# Substitutions at a nanobody interface with Si:ch211-102c2.4

The target is Si:ch211-102c2.4 from Cyprinoidei, possibly one domain of it: MILITAFVLVILTGHSTSEYLQTLECPYENRNISTTRQRVWCKRDAHDENCCTGLSFQSSVTVLEGGKVDVEDDGKRFKVSVRELPQGDGVYWCGFMTEDKVIVKLAEDYFTERKAVIKTT

The starting binder is a 122-residue nanobody: QVQLQESGGGLVQAGGSLRLSCAVSGSISSINAMGWYRQAPGKQREFVASISSGGSTNYRDSVKGRFTISRDNAKNTVYLQMNSLKPEDTAVYYCNALEFDEAGRFSQRNYWGQGTQVTVSS

In silico complex, binder last:
Amino acid sequence: MILITAFVLVILTGHSTSEYLQTLECPYENRNISTTRQRVWCKRDAHDENCCTGLSFQSSVTVLEGGKVDVEDDGKRFKVSVRELPQGDGVYWCGFMTEDKVIVKLAEDYFTERKAVIKTT
Amino acid sequence: QVQLQESGGGLVQAGGSLRLSCAVSGSISSINAMGWYRQAPGKQREFVASISSGGSTNYRDSVKGRFTISRDNAKNTVYLQMNSLKPEDTAVYYCNALEFDEAGRFSQRNYWGQGTQVTVSS
Repeated sequence: MILITAFVLVILTGHSTSEYLQTLECPYENRNISTTRQRVWCKRDAHDENCCTGLSFQSSVTVLEGGKVDVEDDGKRFKVSVRELPQGDGVYWCGFMTEDKVIVKLAEDYFTERKAVIKTT
Repeated sequence: QVQLQESGGGLVQAGGSLRLSCAVSGSISSINAMGWYRQAPGKQREFVASISSGGSTNYRDSVKGRFTISRDNAKNTVYLQMNSLKPEDTAVYYCNALEFDEAGRFSQRNYWGQGTQVTVSS
């Protein structure tokens, strides 16, 4: 008598996404930051290092730039993951915006759409 | 167009005081912060103090307790009271106004004054 154990194959339908170019983590643990406080993703001006252009959003937002940028917020940090840079290569900030529209920078990094191409012989 | 006019610079002995003023004029409805930067000869421009439209202030550590920034919101004028001045405070002081615009992506733009010389003699 052969005992047949039914194996339940769970087929996970993943979201179809292209690979990320780059990710920036924006920690805010130990800051009293509410879920409604505006998070910021913005490109620093090339000449005015104190100026930034971009988007503000609440913690519930998971997609920016029409799907080109994803955001994950776990209550201790938010992570910005980039597929495309509609504003181009440069230094980008992540952080918060105060009620007075002052940007509090949490992290920055240089972002580029150029991928390193490694030829193997 | 936004224009900034500084006043109040000059020569003062160490331990003395000066009060700088900066008025902004022109299309000012989108200015949400004002402040002061300084640049000594051969050095990079550095932040000194800022004040938001709501009155929140920030200071460079080396000036905390000696300098006080304040703002007249009705006139979009910022003041920097500088007390207990030291020779290392000698610099050209630049007024700054920060524009914030939310059409589409938000954007920021700095406006700068021409600067006013502060010289602190020992």

The site spans the target's strand from Cys51 to Ser56, nearby strand residues such as Met97, Lys101 and Ile103, and loop residues including Asp48, Glu65 and Asp100. The nanobody's CDR3 loop lies along that strand, while CDR1 and CDR2 meet the target near Asp100. Numbering runs sequentially along each chain, without an antibody scheme.

Every structure and binding outcome here comes from computation, not experiment. Each variant is built on the best design so far and compared with it.

## Phe100→Tyr

The binder's Phe100 rests against the target's Met97 and Lys101. What does adding a hydroxyl do?

Predicted affinity decreases sharply, and no reliable pose emerges. The ring may sit too snugly to accommodate an extra polar group.

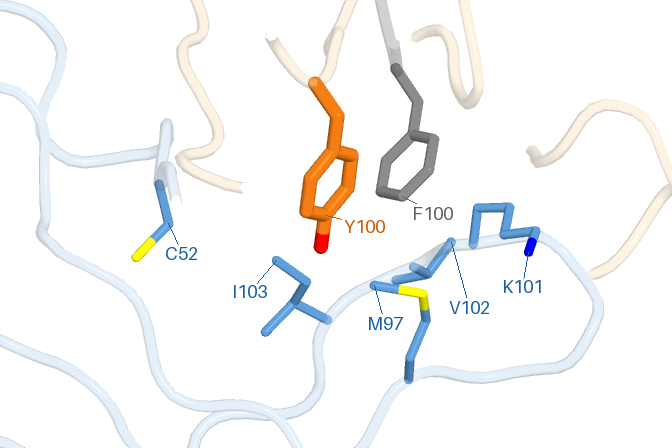
Phe100→Tyr on the earlier pose near target Met97 and Lys101, with the old side chain gray, the new one orange and target residues blue. Throughout, dashed lines are the polar contacts of just the one model drawn; some don't hold up in repeat predictions, and the text doesn't count them.

## Ala103→Gly

The binder's Ala103, in CDR3, makes no lasting contact with the target. Does its methyl group matter?

The variant ranks higher and becomes the best design so far. Glycine makes no lasting contact either, so contacts do not explain the gain. Its backbone freedom might help the loop turn.

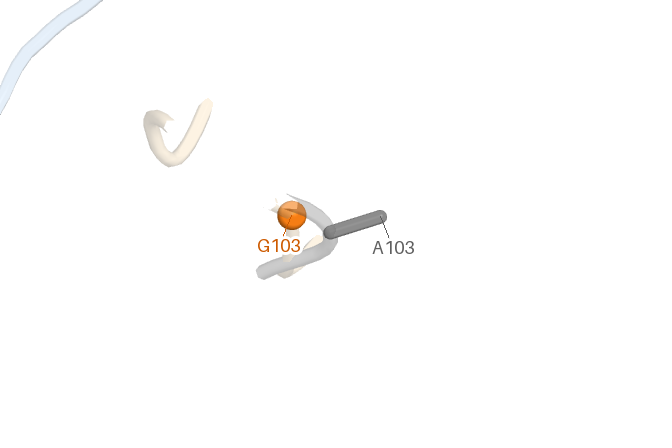
Ala103→Gly, with no target residue close enough to draw.

## Ser56→Arg and Phe100→Leu

The binder's Ser56 only grazes the target's Asp100, while Phe100 lies on Met97 and Lys101. How do arginine and leucine fare?

The modelled interface deteriorates badly. Arg56 finds no stable partner, and Leu100 keeps Lys101 but loses Met97. The binder's Phe106 gains contact with target Ser56, but hydrogen bonds from Asn32 to target Asp100 and from Tyr37 to target Asn50 disappear. Leucine may cover too little surface, though either substitution could be responsible.

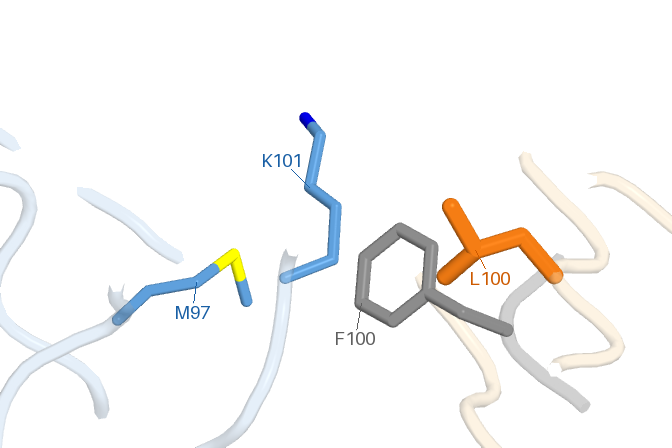
Phe100→Leu beside target Met97 and Lys101.

## Gln108→Pro

The binder's Gln108 touches the target's Cys51 and Ile103, and hydrogen-bonds to the Cys52 backbone through both its own backbone and its side chain. Can proline stand in?

The calculation strongly disfavors it and yields no dependable pose. Proline lacks both a backbone NH and a side-chain amide, so it probably disrupts the pairing with the target strand.

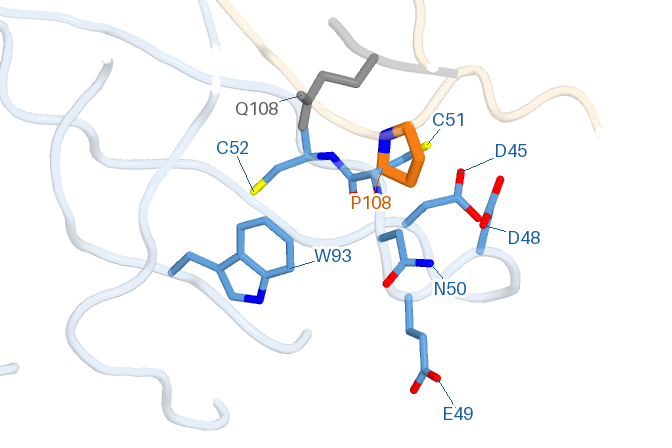
Gln108→Pro on the earlier pose, near target Asn50, Cys51 and Cys52.

## Ser53→Asn

The binder's Ser53, in CDR2, just brushes the target's Asp100. What happens with a small amide?

Predicted affinity is essentially unchanged, and serine stays. Asn53 has no persistent target contact, consistent with a position at the interface's edge.

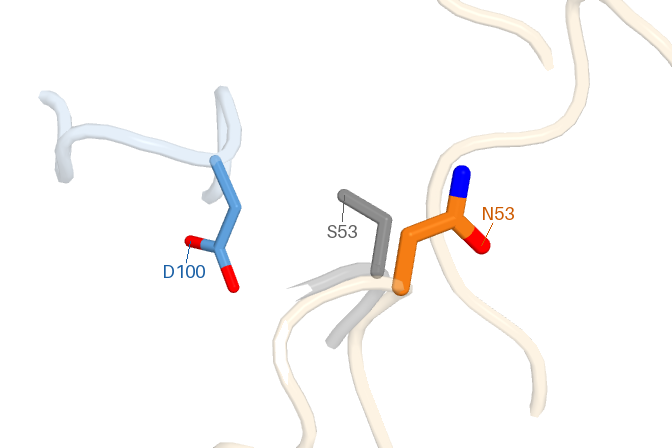
Ser53→Asn near target Asp100.

## Ser53→Gln

What if the same serine, with its faint contact to target Asp100, becomes the longer glutamine?

This variant ranks far lower. Gln53 also has no persistent contact, but the interface shifts. The binder's Leu98 and Gln108 pick up target Lys101, while Asn32 loses its hydrogen bonds to the Asp100 and Lys101 backbone and Tyr37 loses Asn50. Those losses may account for the drop, but why glutamine causes them when asparagine is tolerated is unclear.

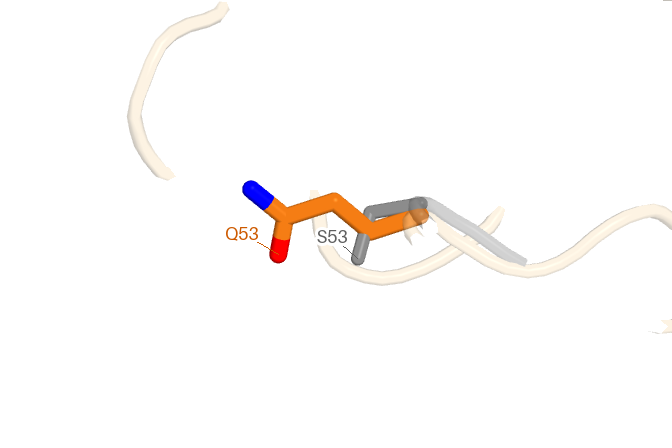
Ser53→Gln, with the old binder laid onto the new pose and no target residue close enough to draw.

## Gly54→Tyr and Asn110→Asp

The binder's Gly54 makes a backbone hydrogen bond to target Asp100. Asn110 hydrogen-bonds to target Asp48 and touches Cys51. What do a large ring and an acid do here?

Predicted affinity decreases steeply, with no trustworthy pose. Asp110 could repel Asp48, and tyrosine could crowd the CDR2 turn, but their effects cannot be separated.

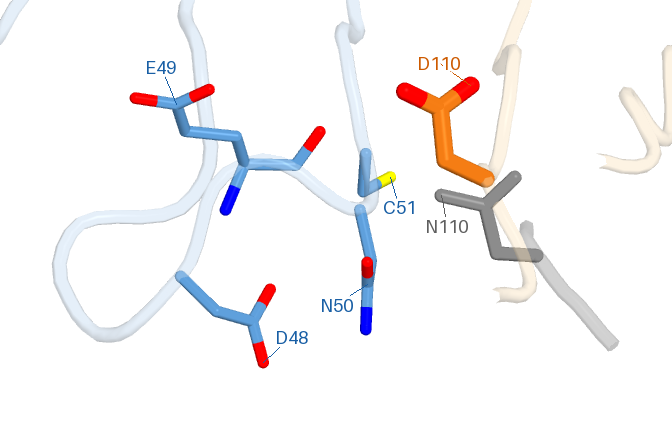
Asn110→Asp near target Asp48, Glu49, Asn50 and Cys51.

## Phe100→Asp and Gln108→Glu

The binder's Phe100 covers target Met97 and Lys101, and Gln108 bonds to the Cys52 backbone. Can both become acidic?

The pair is heavily disfavored by the calculation, which cannot place the binder with confidence. Aspartate gives up the ring's nonpolar surface, and glutamate cannot donate a side-chain hydrogen bond as glutamine does. Either could be costly.

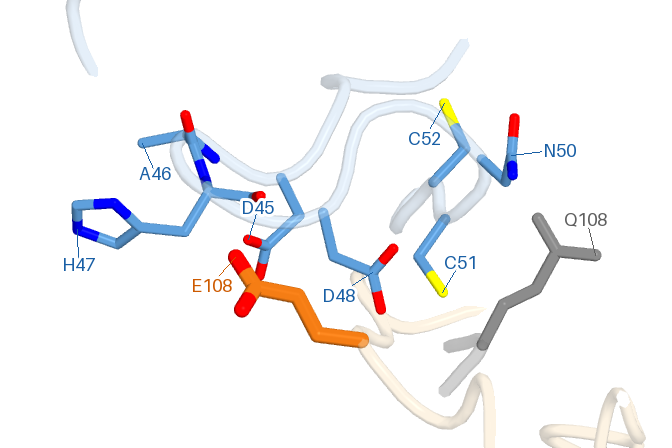
Gln108→Glu on the earlier pose, near target Asp48, Asn50, Cys51 and Cys52.

## Arg109→Leu and Asn110→Ile

The binder's Arg109 lightly touches target Cys51, while Asn110 contacts Cys51 and hydrogen-bonds to Asp48. How does a hydrophobic pair compare?

It ranks much lower, and its pose is uncertain. Neither new side chain can form hydrogen bonds, and the positive charge is gone, which plausibly suits the surface around Asp48 poorly.

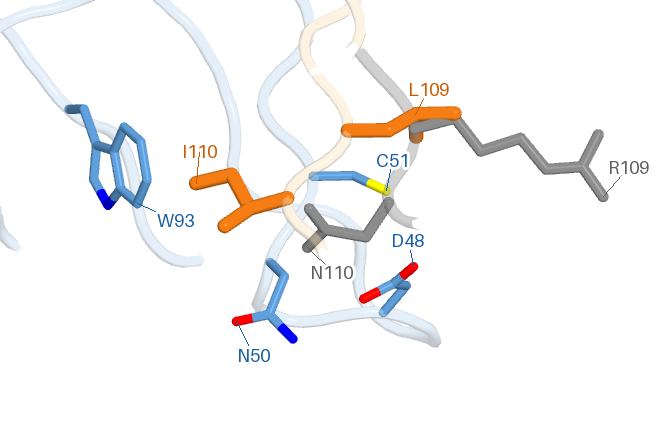
Arg109→Leu and Asn110→Ile near target Asp48, Asn50 and Cys51.

## Phe106→Asn and Ser107→Val

The binder's Phe106 nestles among target Val40, Cys42, Thr53, Gly54, Leu55, Met97 and Ile103, and pairs with the Gly54 backbone. Ser107 lies against Thr53. What follows from swapping in asparagine and valine?

The modelled interface deteriorates severely, leaving no credible pose. A small polar amide probably cannot fill the ring's largely hydrophobic pocket, although valine may also contribute.

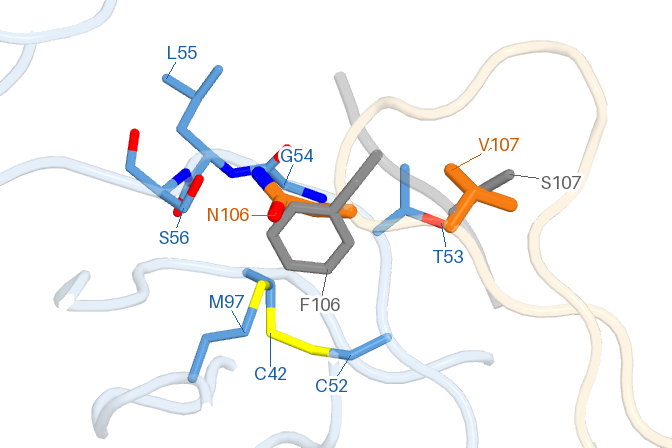
Phe106→Asn and Ser107→Val on the earlier pose, near target Cys42, Thr53, Gly54, Leu55 and Met97.

## Ser52→Arg and Leu98→Ile

The binder's Ser52 hydrogen-bonds to target Asp100, and Leu98 skims Asn50 and Cys51. What do a positive charge and a differently branched side chain bring?

Predicted affinity increases, and both substitutions join Gly103 in the best design so far. Arg52 forms a salt bridge with Asp100, and Ile98 packs against target Lys101 and Val102. The binder's Ala33 and Ser50 also engage Asp100, and Phe106 reaches target Ser56.

In exchange, Asn32 and Glu102 lose polar bonds to target Lys101, and Tyr37 loses its bond to Asn50. Charge pairing and new packing may outweigh these losses, but neither substitution is tested alone.

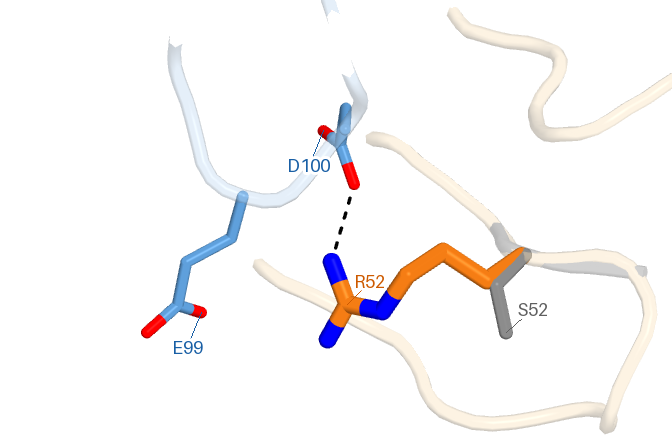
Ser52→Arg near target Glu99 and Asp100, with the old binder laid onto the new pose.

## Phe100→Ile and Gln108→Leu

The binder's Phe100 still lies on target Met97 and Lys101. Gln108 now pairs with Cys52, hydrogen-bonds to the Lys101 backbone and touches Ile103. Can aliphatic side chains do these jobs?

The variant ranks far lower. Ile100 keeps the same partners, and Leu108 retains the Cys52 pairing and packs on Lys101 and Ile103. The binder's Arg105 and Ser107 even add contacts with target Leu55 and Thr53, respectively. The cost may lie in the missing ring, the lost hydrogen bond to Lys101, or both.

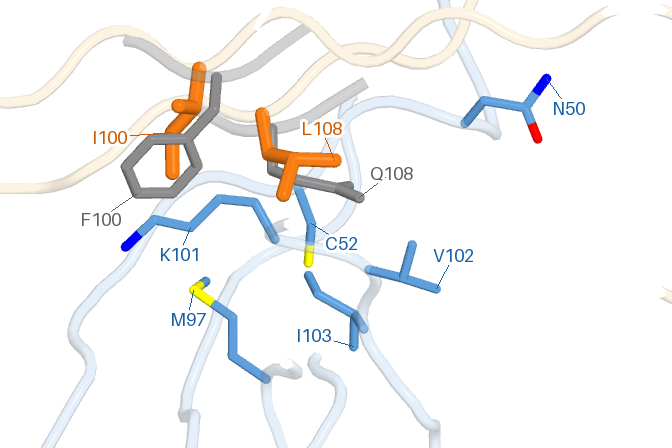
Phe100→Ile and Gln108→Leu near target Cys52, Met97, Lys101 and Ile103.

## Arg105→His

The binder's Arg105 lies over target Thr53, Gly54 and Gln87 and forms a salt bridge with Glu65. What changes with histidine?

The calculation shows no clear preference, so arginine remains. His105 hydrogen-bonds to Glu65 and contacts Gly54, Leu55 and Gln87, which apparently makes up for the salt bridge.

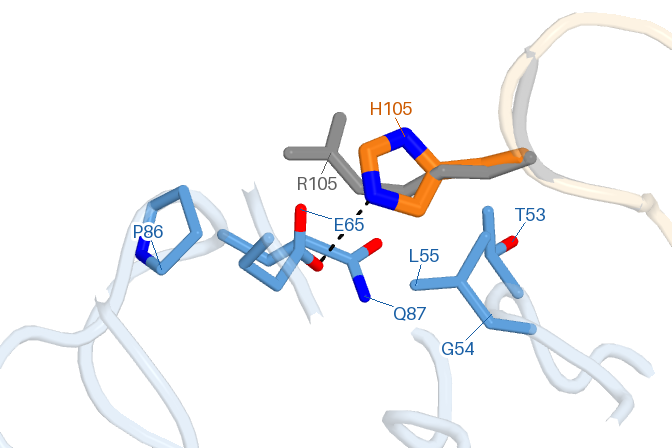
Arg105→His near target Gly54, Leu55, Glu65 and Gln87.

## Ser107→Gly

The binder's Ser107 has only glancing contact with target Cys51, Cys52 and Thr53. Does it need a side chain?

Without one, predicted affinity decreases greatly and no reliable pose is found. Such light contacts hardly explain this. Both neighbors pair with the target's backbone, so glycine may loosen a segment that needs to stay extended.

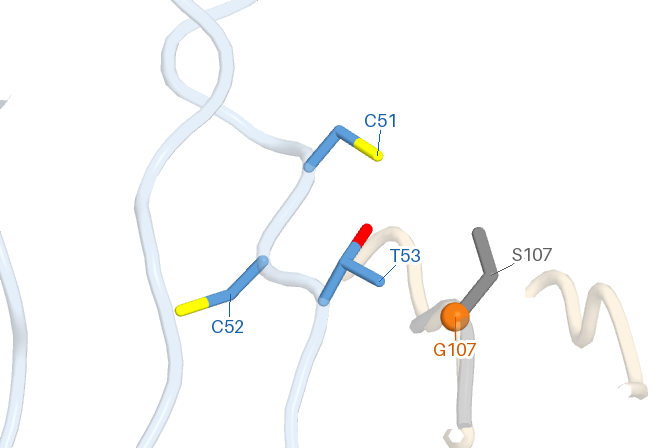
Ser107→Gly beside target Cys51, Cys52 and Thr53.

## Ser107→Thr

What if that serine, still just skirting target Cys51 to Thr53, gains a methyl group?

The modelled interface improves, and threonine is carried forward. Thr107 hydrogen-bonds to Thr53, and the binder's Arg52 now touches target Glu99, while Arg109 and Tyr111 lose contact with target Asn50. Threonine keeps the hydroxyl and favors extended backbones, so it may steady the segment that glycine would loosen.

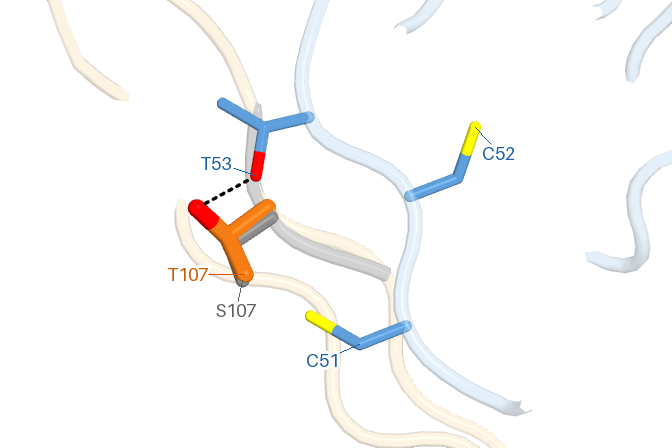
Ser107→Thr beside target Cys51, Cys52 and Thr53.

## Ile28→Val and Arg105→His

The binder's Ile28, in CDR1, has no regular target contact, and Arg105 still bridges to target Glu65 beside Thr53, Gly54 and Gln87. How do valine and histidine fare together?

The variant ranks about level, and neither substitution is kept. Val28 makes no regular contact, and His105 again trades the salt bridge for a hydrogen bond to Glu65, apparently at little cost.

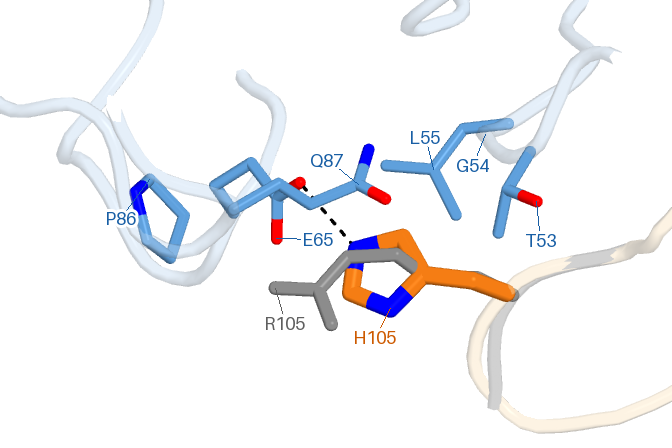
Arg105→His near target Gly54, Leu55, Glu65 and Gln87.

## What this target wants from a binder

The best design overall combines Ser52→Arg, Leu98→Ile, Ala103→Gly and Ser107→Thr. It ranks far higher than the start and has a confidently predicted interface.

Its sequence is: QVQLQESGGGLVQAGGSLRLSCAVSGSISSINAMGWYRQAPGKQREFVASIRSGGSTNYRDSVKGRFTISRDNAKNTVYLQMNSLKPEDTAVYYCNAIEFDEGGRFTQRNYWGQGTQVTVSS

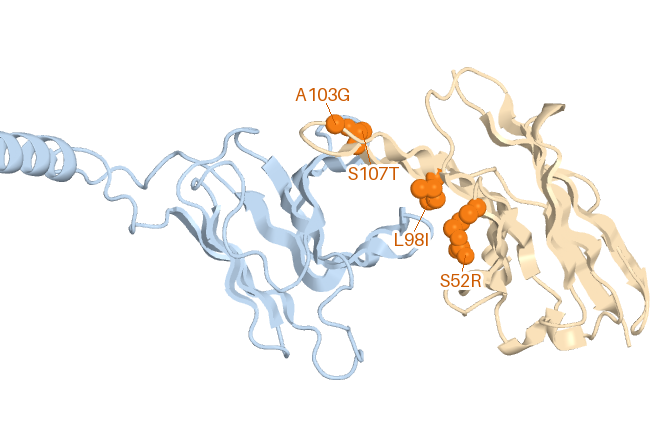
The final complex, with the target pale blue, the binder pale orange and the side chains that differ from the start as orange spheres.

The predictions favor a CDR3 that runs along the target's strand, with the backbones of binder Phe106, Gln108 and Asn110 bonded to target Gly54, Cys52 and Asn50, respectively. Phe106 fills the hydrophobic pocket, and Phe100 covers Met97 and Lys101. Every variant replacing either ring or Gln108 ranks far lower, though most carry a second substitution. Threonine is preferred at binder position 107, and glycine at 103.

Around this core, the calculation favors positive or polar side chains facing the target's acids. Arg52 meets Glu99 and Asp100, Arg109 meets Asp48, and either arginine or histidine at 105 meets Glu65. Ile98, introduced alongside Arg52, adds nonpolar packing on Lys101 and Val102.

The clearest things to avoid in the binder, according to these models, are tyrosine at 100, proline at 108, glycine at 107 and glutamine at 53. Paired substitutions also argue, less directly, against acidic or purely hydrophobic side chains facing the target's Asp48.